# Mutating a minibinder against a bacterial DUF2249 domain-containing protein

Target sequence: MKNDARAGKESPIACDMGAIAPGLRGRHVATGGEVFRAVSEIRELPDGYLFRLPAEPDTLLKTAEFISLERLCCPFLGFTLAAEPEGGPVWLRLTGREGVKEFIREEVGGLLGVAIDWEVAR

Starting binder, 91 residues: NGKIKLSKLSLWDRGRIERAYYYVVYILEKIEERGVQPADRELKEVAEYLKKFLERILRGEEVDLREAKEKAELADEFKNLFRTLEKIARQ

A model of the two together, with the target as the first chain:
Amino acid sequence: MKNDARAGKESPIACDMGAIAPGLRGRHVATGGEVFRAVSEIRELPDGYLFRLPAEPDTLLKTAEFISLERLCCPFLGFTLAAEPEGGPVWLRLTGREGVKEFIREEVGGLLGVAIDWEVAR
Amino acid sequence: NGKIKLSKLSLWDRGRIERAYYYVVYILEKIEERGVQPADRELKEVAEYLKKFLERILRGEEVDLREAKEKAELADEFKNLFRTLEKIARQ
Repeated sequence: MKNDARAGKESPIACDMGAIAPGLRGRHVATGGEVFRAVSEIRELPDGYLFRLPAEPDTLLKTAEFISLERLCCPFLGFTLAAEPEGGPVWLRLTGREGVKEFIREEVGGLLGVAIDWEVAR
Repeated sequence: NGKIKLSKLSLWDRGRIERAYYYVVYILEKIEERGVQPADRELKEVAEYLKKFLERILRGEEVDLREAKEKAELADEFKNLFRTLEKIARQ
């Protein structure tokens, strides 16, 4: 029987680097920058953003590495990684509750040094 | 007023300071692992300065970003990092 008392509890919208093993923290920040610098298209969602990534063999591995650590420091984020068939694009979807869209915009465009066109295609 | 004190920051902004610190540390580690090249000299100098500056913040010192502005501007690699710090200080 599941004994999960997390229903209705929400992590603050803030990155907690302490949730990542110390030796991995710098690499994690760098990996995030690499992922988002490769973004070629952004689509706004009602609850987040969808990022188009290169259809290259390494993209899925690097993005999965990013997700594996980002979900520890930012548990308020939902992640979906998708690869379209026939060599189609790779998509990273970031979602969350109210306030998370602003977090995504500020973090991706700010510290990581990624110039992103936030114009919305709905 | 351009000042940052960790105890007065939101959890969000504390996380931003930590991310900035680990980014700077990573840049330094990569430069040192490959062997410092002549082209890296200025970047390494700025990164070493910023690492110590961020450590002061993380251990609870109040800092004034104006003291770091001229140095931070020497390396394009840190311009967005410093802009983020400036946003944090305006609160």

The site on the target combines a loop (P12 to C15), a helical stretch (M17, R25 to A30) and a helix carrying F103, E106, E107 and L111. The binder meets it with helices 1 and 4. Nothing here is measured: every structure and outcome is computed. Each mutant is made from, and compared with, the best design so far, called the working design.

## R16Q/L81Q

Where does R16Q/L81Q land relative to the working design? Below it, by prediction. Binder R16 forms salt bridges with target E106 and E107, which neutral glutamine only grazes. In helix 4, Q81 gives up leucine's packing on target L111. Either loss could matter.

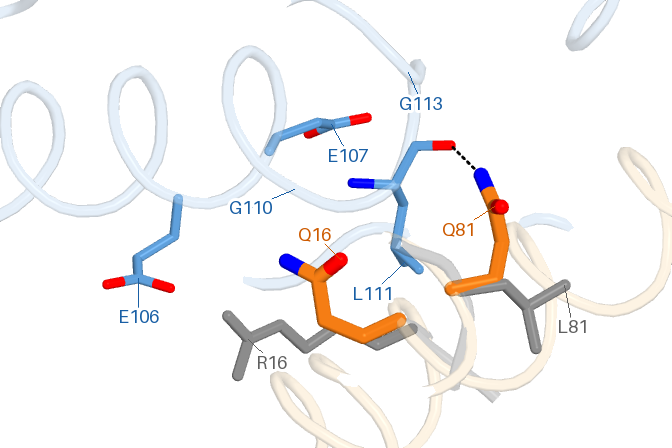
R16Q/L81Q near target E106, E107 and L111, with old side chains gray, new ones orange and target residues blue. Throughout, dashed lines are the polar contacts of just the one model drawn; some don't hold up in repeat predictions, and the text doesn't count them.

## N80I/L81Y

Does N80I/L81Y improve or worsen predicted binding? It worsens it. Binder N80 rests on target G113, whereas isoleucine only brushes G110 and L111. Binder Y81 reaches target V29 but leaves L111, possibly a poor trade. The starting binder remains the working design.

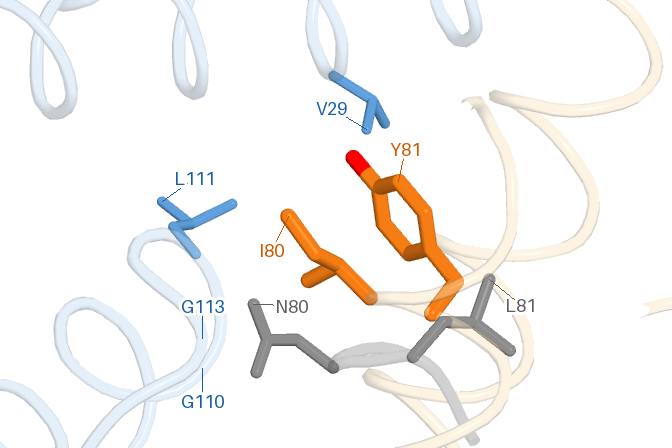
N80I/L81Y near target V29, G110, L111 and G113.

## L11I/R16Y

Does L11I/R16Y make a better or a worse binder? A far worse one, in the prediction, with no reliable placement on the target. Binder L11 had packed on target P12. Tyrosine cannot replace R16's charge pairing with target E106 and E107, a plausible cause, though the mutations are not separated.

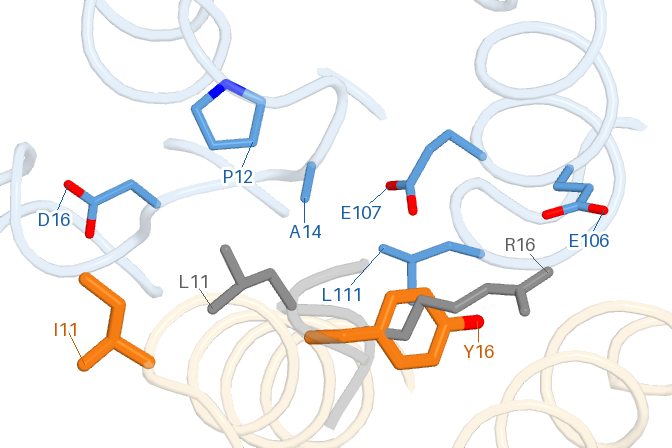
L11I/R16Y near target P12, E106 and E107.

## W12R/Y26L

Does W12R/Y26L improve affinity? No, predicted affinity drops sharply, and the binder's position becomes uncertain. The mutant removes aromatic rings from both ends of the helix 1 contact: W12 lay against target E102, F103 and E106, and Y26 against target G26, R27 and A30.

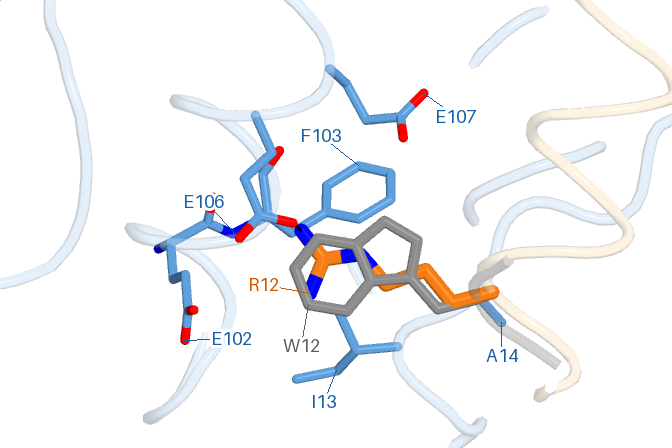
W12R near target E102, F103, E106 and E107.

## W12R/R19K

Is W12R/R19K likely to gain or lose affinity? It is predicted to gain, and becomes the working design. Binder R12 keeps tryptophan's packing on target F103, forms a salt bridge with E106 and hydrogen-bonds to the I13 backbone. Binder K19 stays on target C15 and M17, reaches V29, and pairs with E107 where arginine paired with E70.

Both side chains offer a carbon stem with a positive tip, which seems to suit this partly greasy, partly acidic surface. The result also casts suspicion on Y26L in the previous mutant.

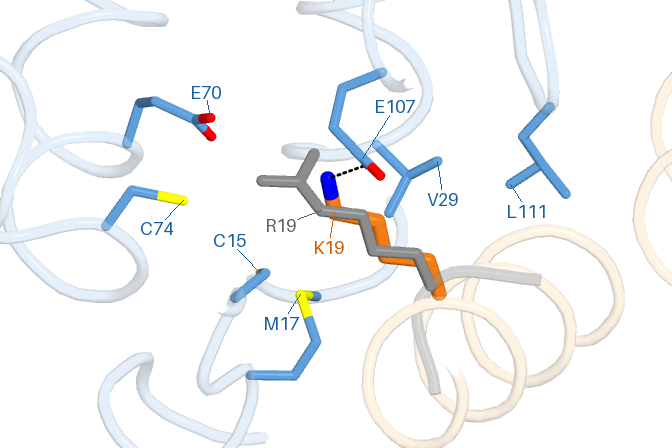
R19K near target C15, M17, V29, E70 and E107.

## L11V/L81F

Where does L11V/L81F land? Above the working design in the prediction, so both mutations are carried forward. Binder V11 keeps target A14 but loses P12. Binder F81 spans target V29 and L111, where leucine reached only L111, although a backbone hydrogen bond to L111 goes. The broader hydrophobic contact may explain the gain.

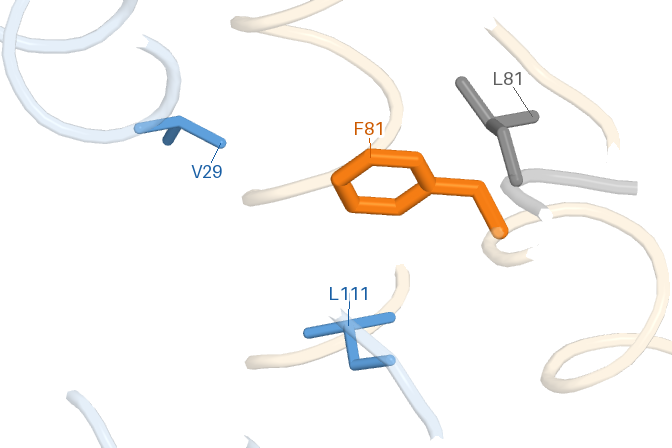
L81F near target V29 and L111.

## Y26F/F81Y

Does Y26F/F81Y improve or worsen predicted binding? Neither; it looks neutral and is not kept. Binder F26 covers target G26, R27 and A30 as tyrosine does, suggesting that the ring matters more than the hydroxyl. Binder Y81 holds target L111 but loses V29.

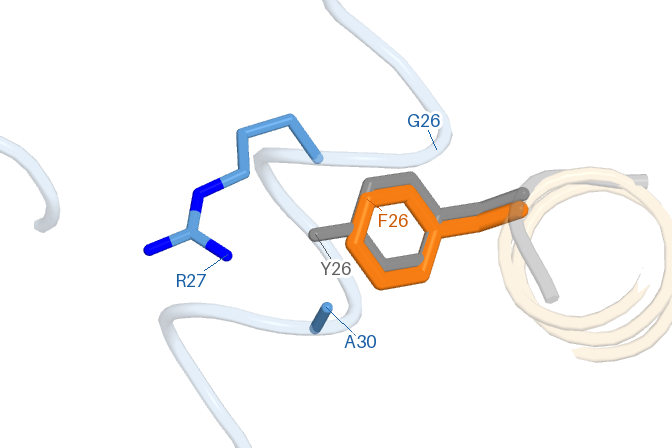
Y26F near target G26, R27 and A30.

## V11W/G15A

Does V11W/G15A make a better or a worse binder? A much worse one, as modelled. Binder W11 spreads beyond target A14 to P12 and D16, while A15, like glycine, only skims target C15 and M17. The binder shifts, and its R12 loses packing on target I13 and F103. Added bulk at either position may push helix 1 out of place.

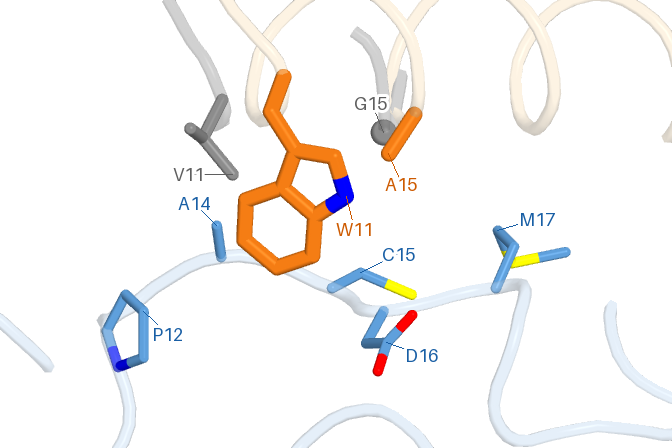
V11W/G15A near target P12, A14, C15, D16 and M17.

## Y22E/Y23I

Does Y22E/Y23I improve affinity? No, computed affinity falls steeply. Binder E22 replaces tyrosine's hydrogen bond to target R25 with a salt bridge, and I23 keeps target V29 while trading A30 for L111. The binder moves, and its R12 leaves target I13. The new charge pair apparently cannot make up for the lost rings.

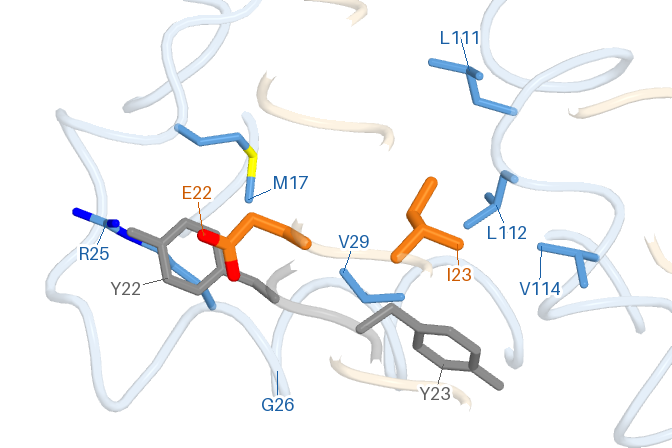
Y22E/Y23I near target M17, R25, V29 and L111.

## R12L/K19I

Is R12L/K19I likely to gain or lose affinity? A large loss is predicted. Binder L12 retains only target A14, giving up I13, F103 and the E106 salt bridge. Binder I19 packs on target C15, M17, V29 and L111 but cannot pair with E107, and the binder shifts. Hydrophobic packing alone seems insufficient beside these glutamates.

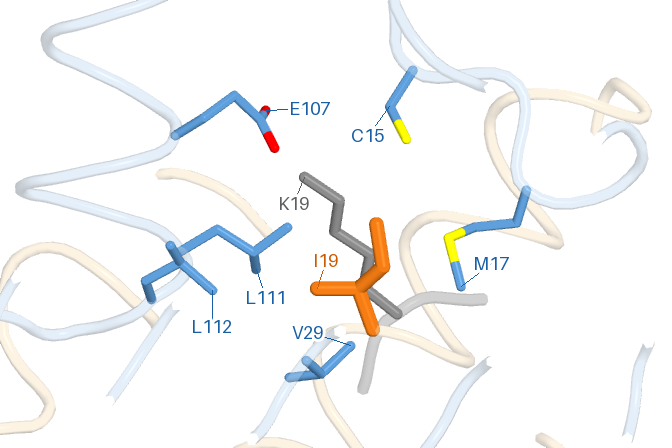
K19I near target C15, M17, V29, E107 and L111.

## K19A/F81L

Where does K19A/F81L land? Far below the working design, with no trustworthy predicted arrangement. Alanine removes binder K19's packing and its salt bridge to target E107, while leucine removes the ring spanning target V29 and L111. Since the starting binder docks with L81, K19A is the likelier cause.

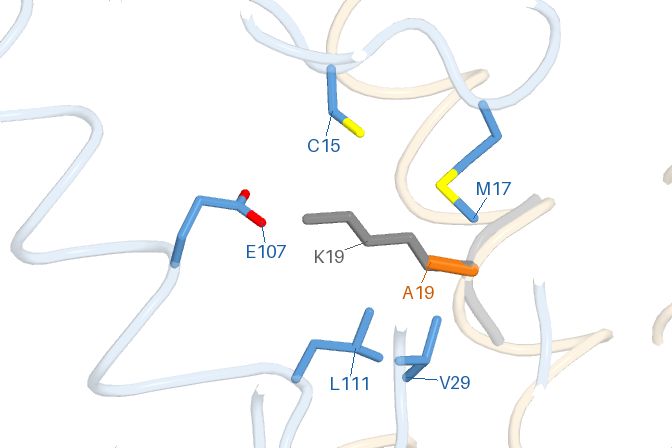
K19A near target C15, M17, V29 and E107.

## V11L/K30Q

Does V11L/K30Q improve or worsen predicted binding? It improves it, and this mutant becomes the working design. The restored binder L11 packs on target P12 in place of valine's contact with A14. Binder position 30 makes no lasting contact as lysine or glutamine. The contacts do not clearly explain the gain.

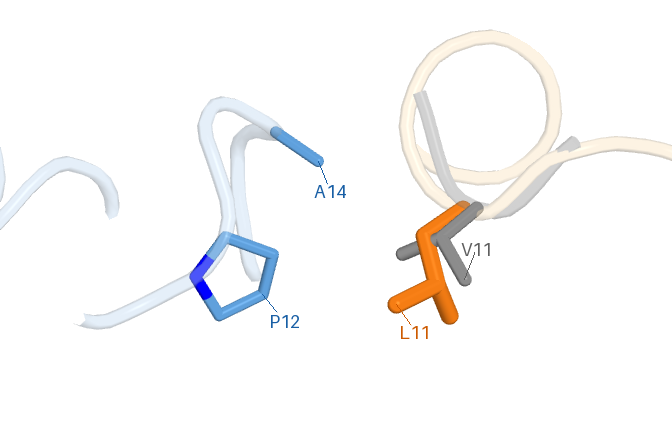
V11L near target P12 and A14.

## Y23F/E45A

Does Y23F/E45A make a better or a worse binder? Neither; it is predicted to stay comparable and is not adopted. Binder F23 keeps the packing on target V29 and A30, so the hydroxyl looks dispensable. Position 45, in binder helix 2, has no steady hold on the target either way.

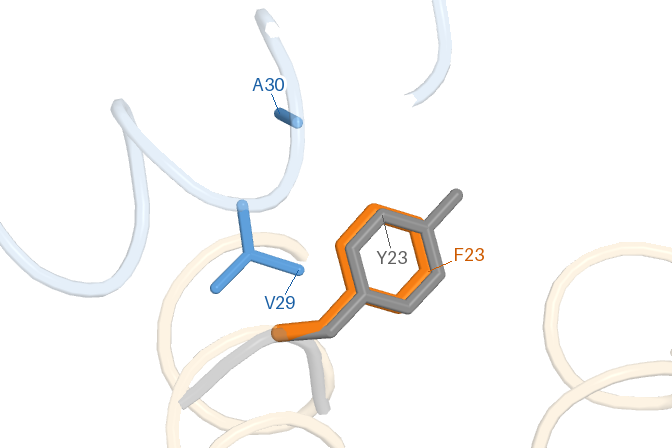
Y23F near target V29 and A30.

## R16T/Y26F

Does R16T/Y26F improve affinity? No, predicted affinity drops a long way. Binder T16 touches target L111 but loses the salt bridges to E106 and E107. Binder F26 keeps tyrosine's contacts and was tolerated earlier, which points toward R16T.

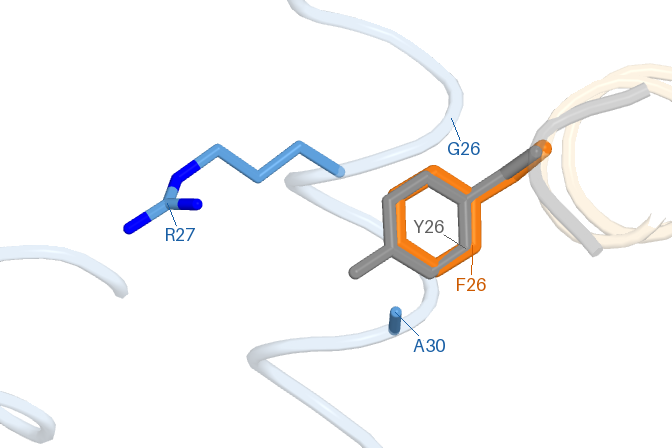
Y26F near target G26, R27 and A30.

## R16M/Y26F

Is R16M/Y26F likely to gain or lose affinity? It is expected to lose heavily. Binder F26 again holds its place. Binder M16 packs on target E107, as arginine does, but carries no charge, so length alone seems inadequate. Binder T84 also loses target L111.

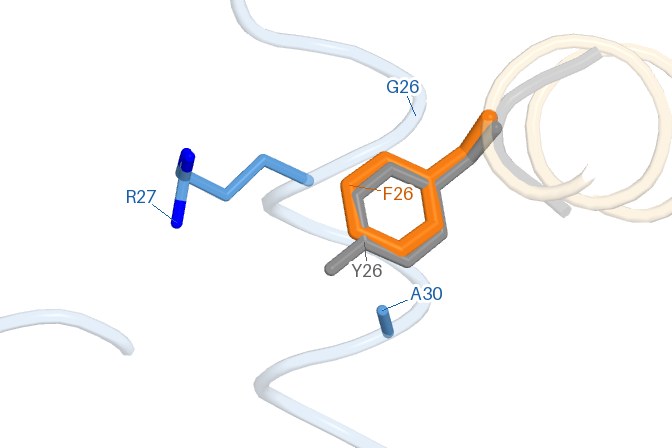
Y26F beside target G26, R27 and A30.

## E18Q/Y26L

Where does E18Q/Y26L land? Far below the working design, and the prediction cannot settle on a placement. Binder E18 had packed on target M17, and glutamine is similar in size. Both mutants carrying Y26L lose their placement, suggesting that target G26, with no side chain, is better covered by a flat ring. Still, Y26L is never tested alone.

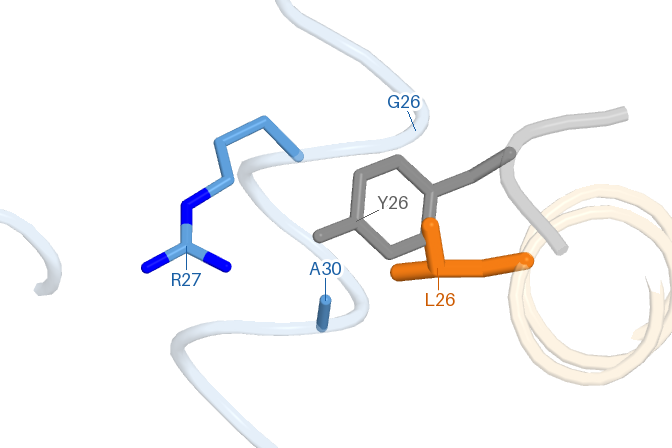
Y26L near target G26, R27 and A30.

## R16D/E18D

Does R16D/E18D improve or worsen predicted binding? It worsens it. Binder D18 still packs on target M17, but D16 puts a negative charge beside target E107, where arginine made a salt bridge. Binder T84 loses target L111 too. The contacts do not explain why this charge reversal costs less than the R16T and R16M mutants.

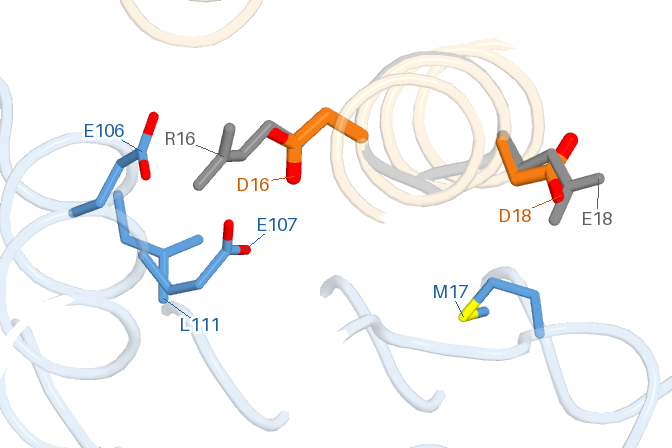
R16D/E18D near target M17, E106 and E107.

## The final design

The best design overall is the working design reached with V11L/K30Q. It differs from the start by W12R/R19K/K30Q/L81F and is predicted to bind far better, with a confidently modelled interface.

Final sequence: NGKIKLSKLSLRDRGRIEKAYYYVVYILEQIEERGVQPADRELKEVAEYLKKFLERILRGEEVDLREAKEKAELADEFKNFFRTLEKIARQ

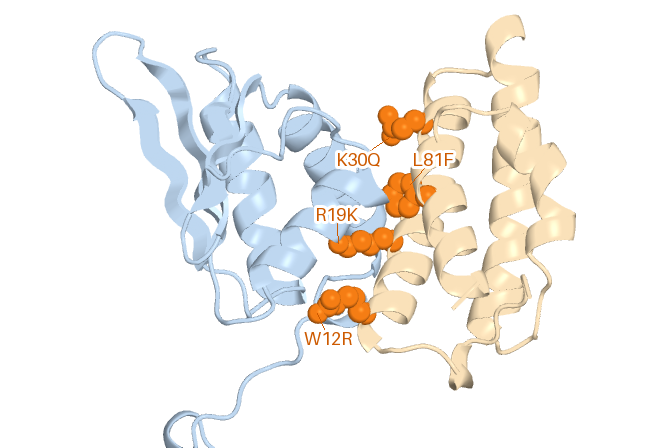
The final complex, with the target pale blue, the binder pale orange and side chains that differ from the start as orange spheres.

## What this target wants

The predictions favor long, positive side chains at binder positions 12, 16 and 19, facing target E106 and E107. Arginine at 12 also engages target I13 and F103, and lysine at 19 lies across target C15, M17, V29 and L111. Every mutant that replaces R16 fares worse.

They also favor aromatic rings at binder 22 (on target M17 and R25), 23 (on V29 and A30) and 26 (on G26, R27 and A30), with phenylalanine apparently acceptable at 23 and 26. In helix 4, F81 covers target V29 and L111, flanked by binder N80 and T84. Leucine suits binder 11, beside target P12.

The predictions argue against neutral or acidic residues at binder 16, stripping the charge from 12 and 19, adding bulk at 11 and 15 together, and giving up the rings at 22, 23 and 26. Because the mutations come in pairs, each single-position preference remains an inference.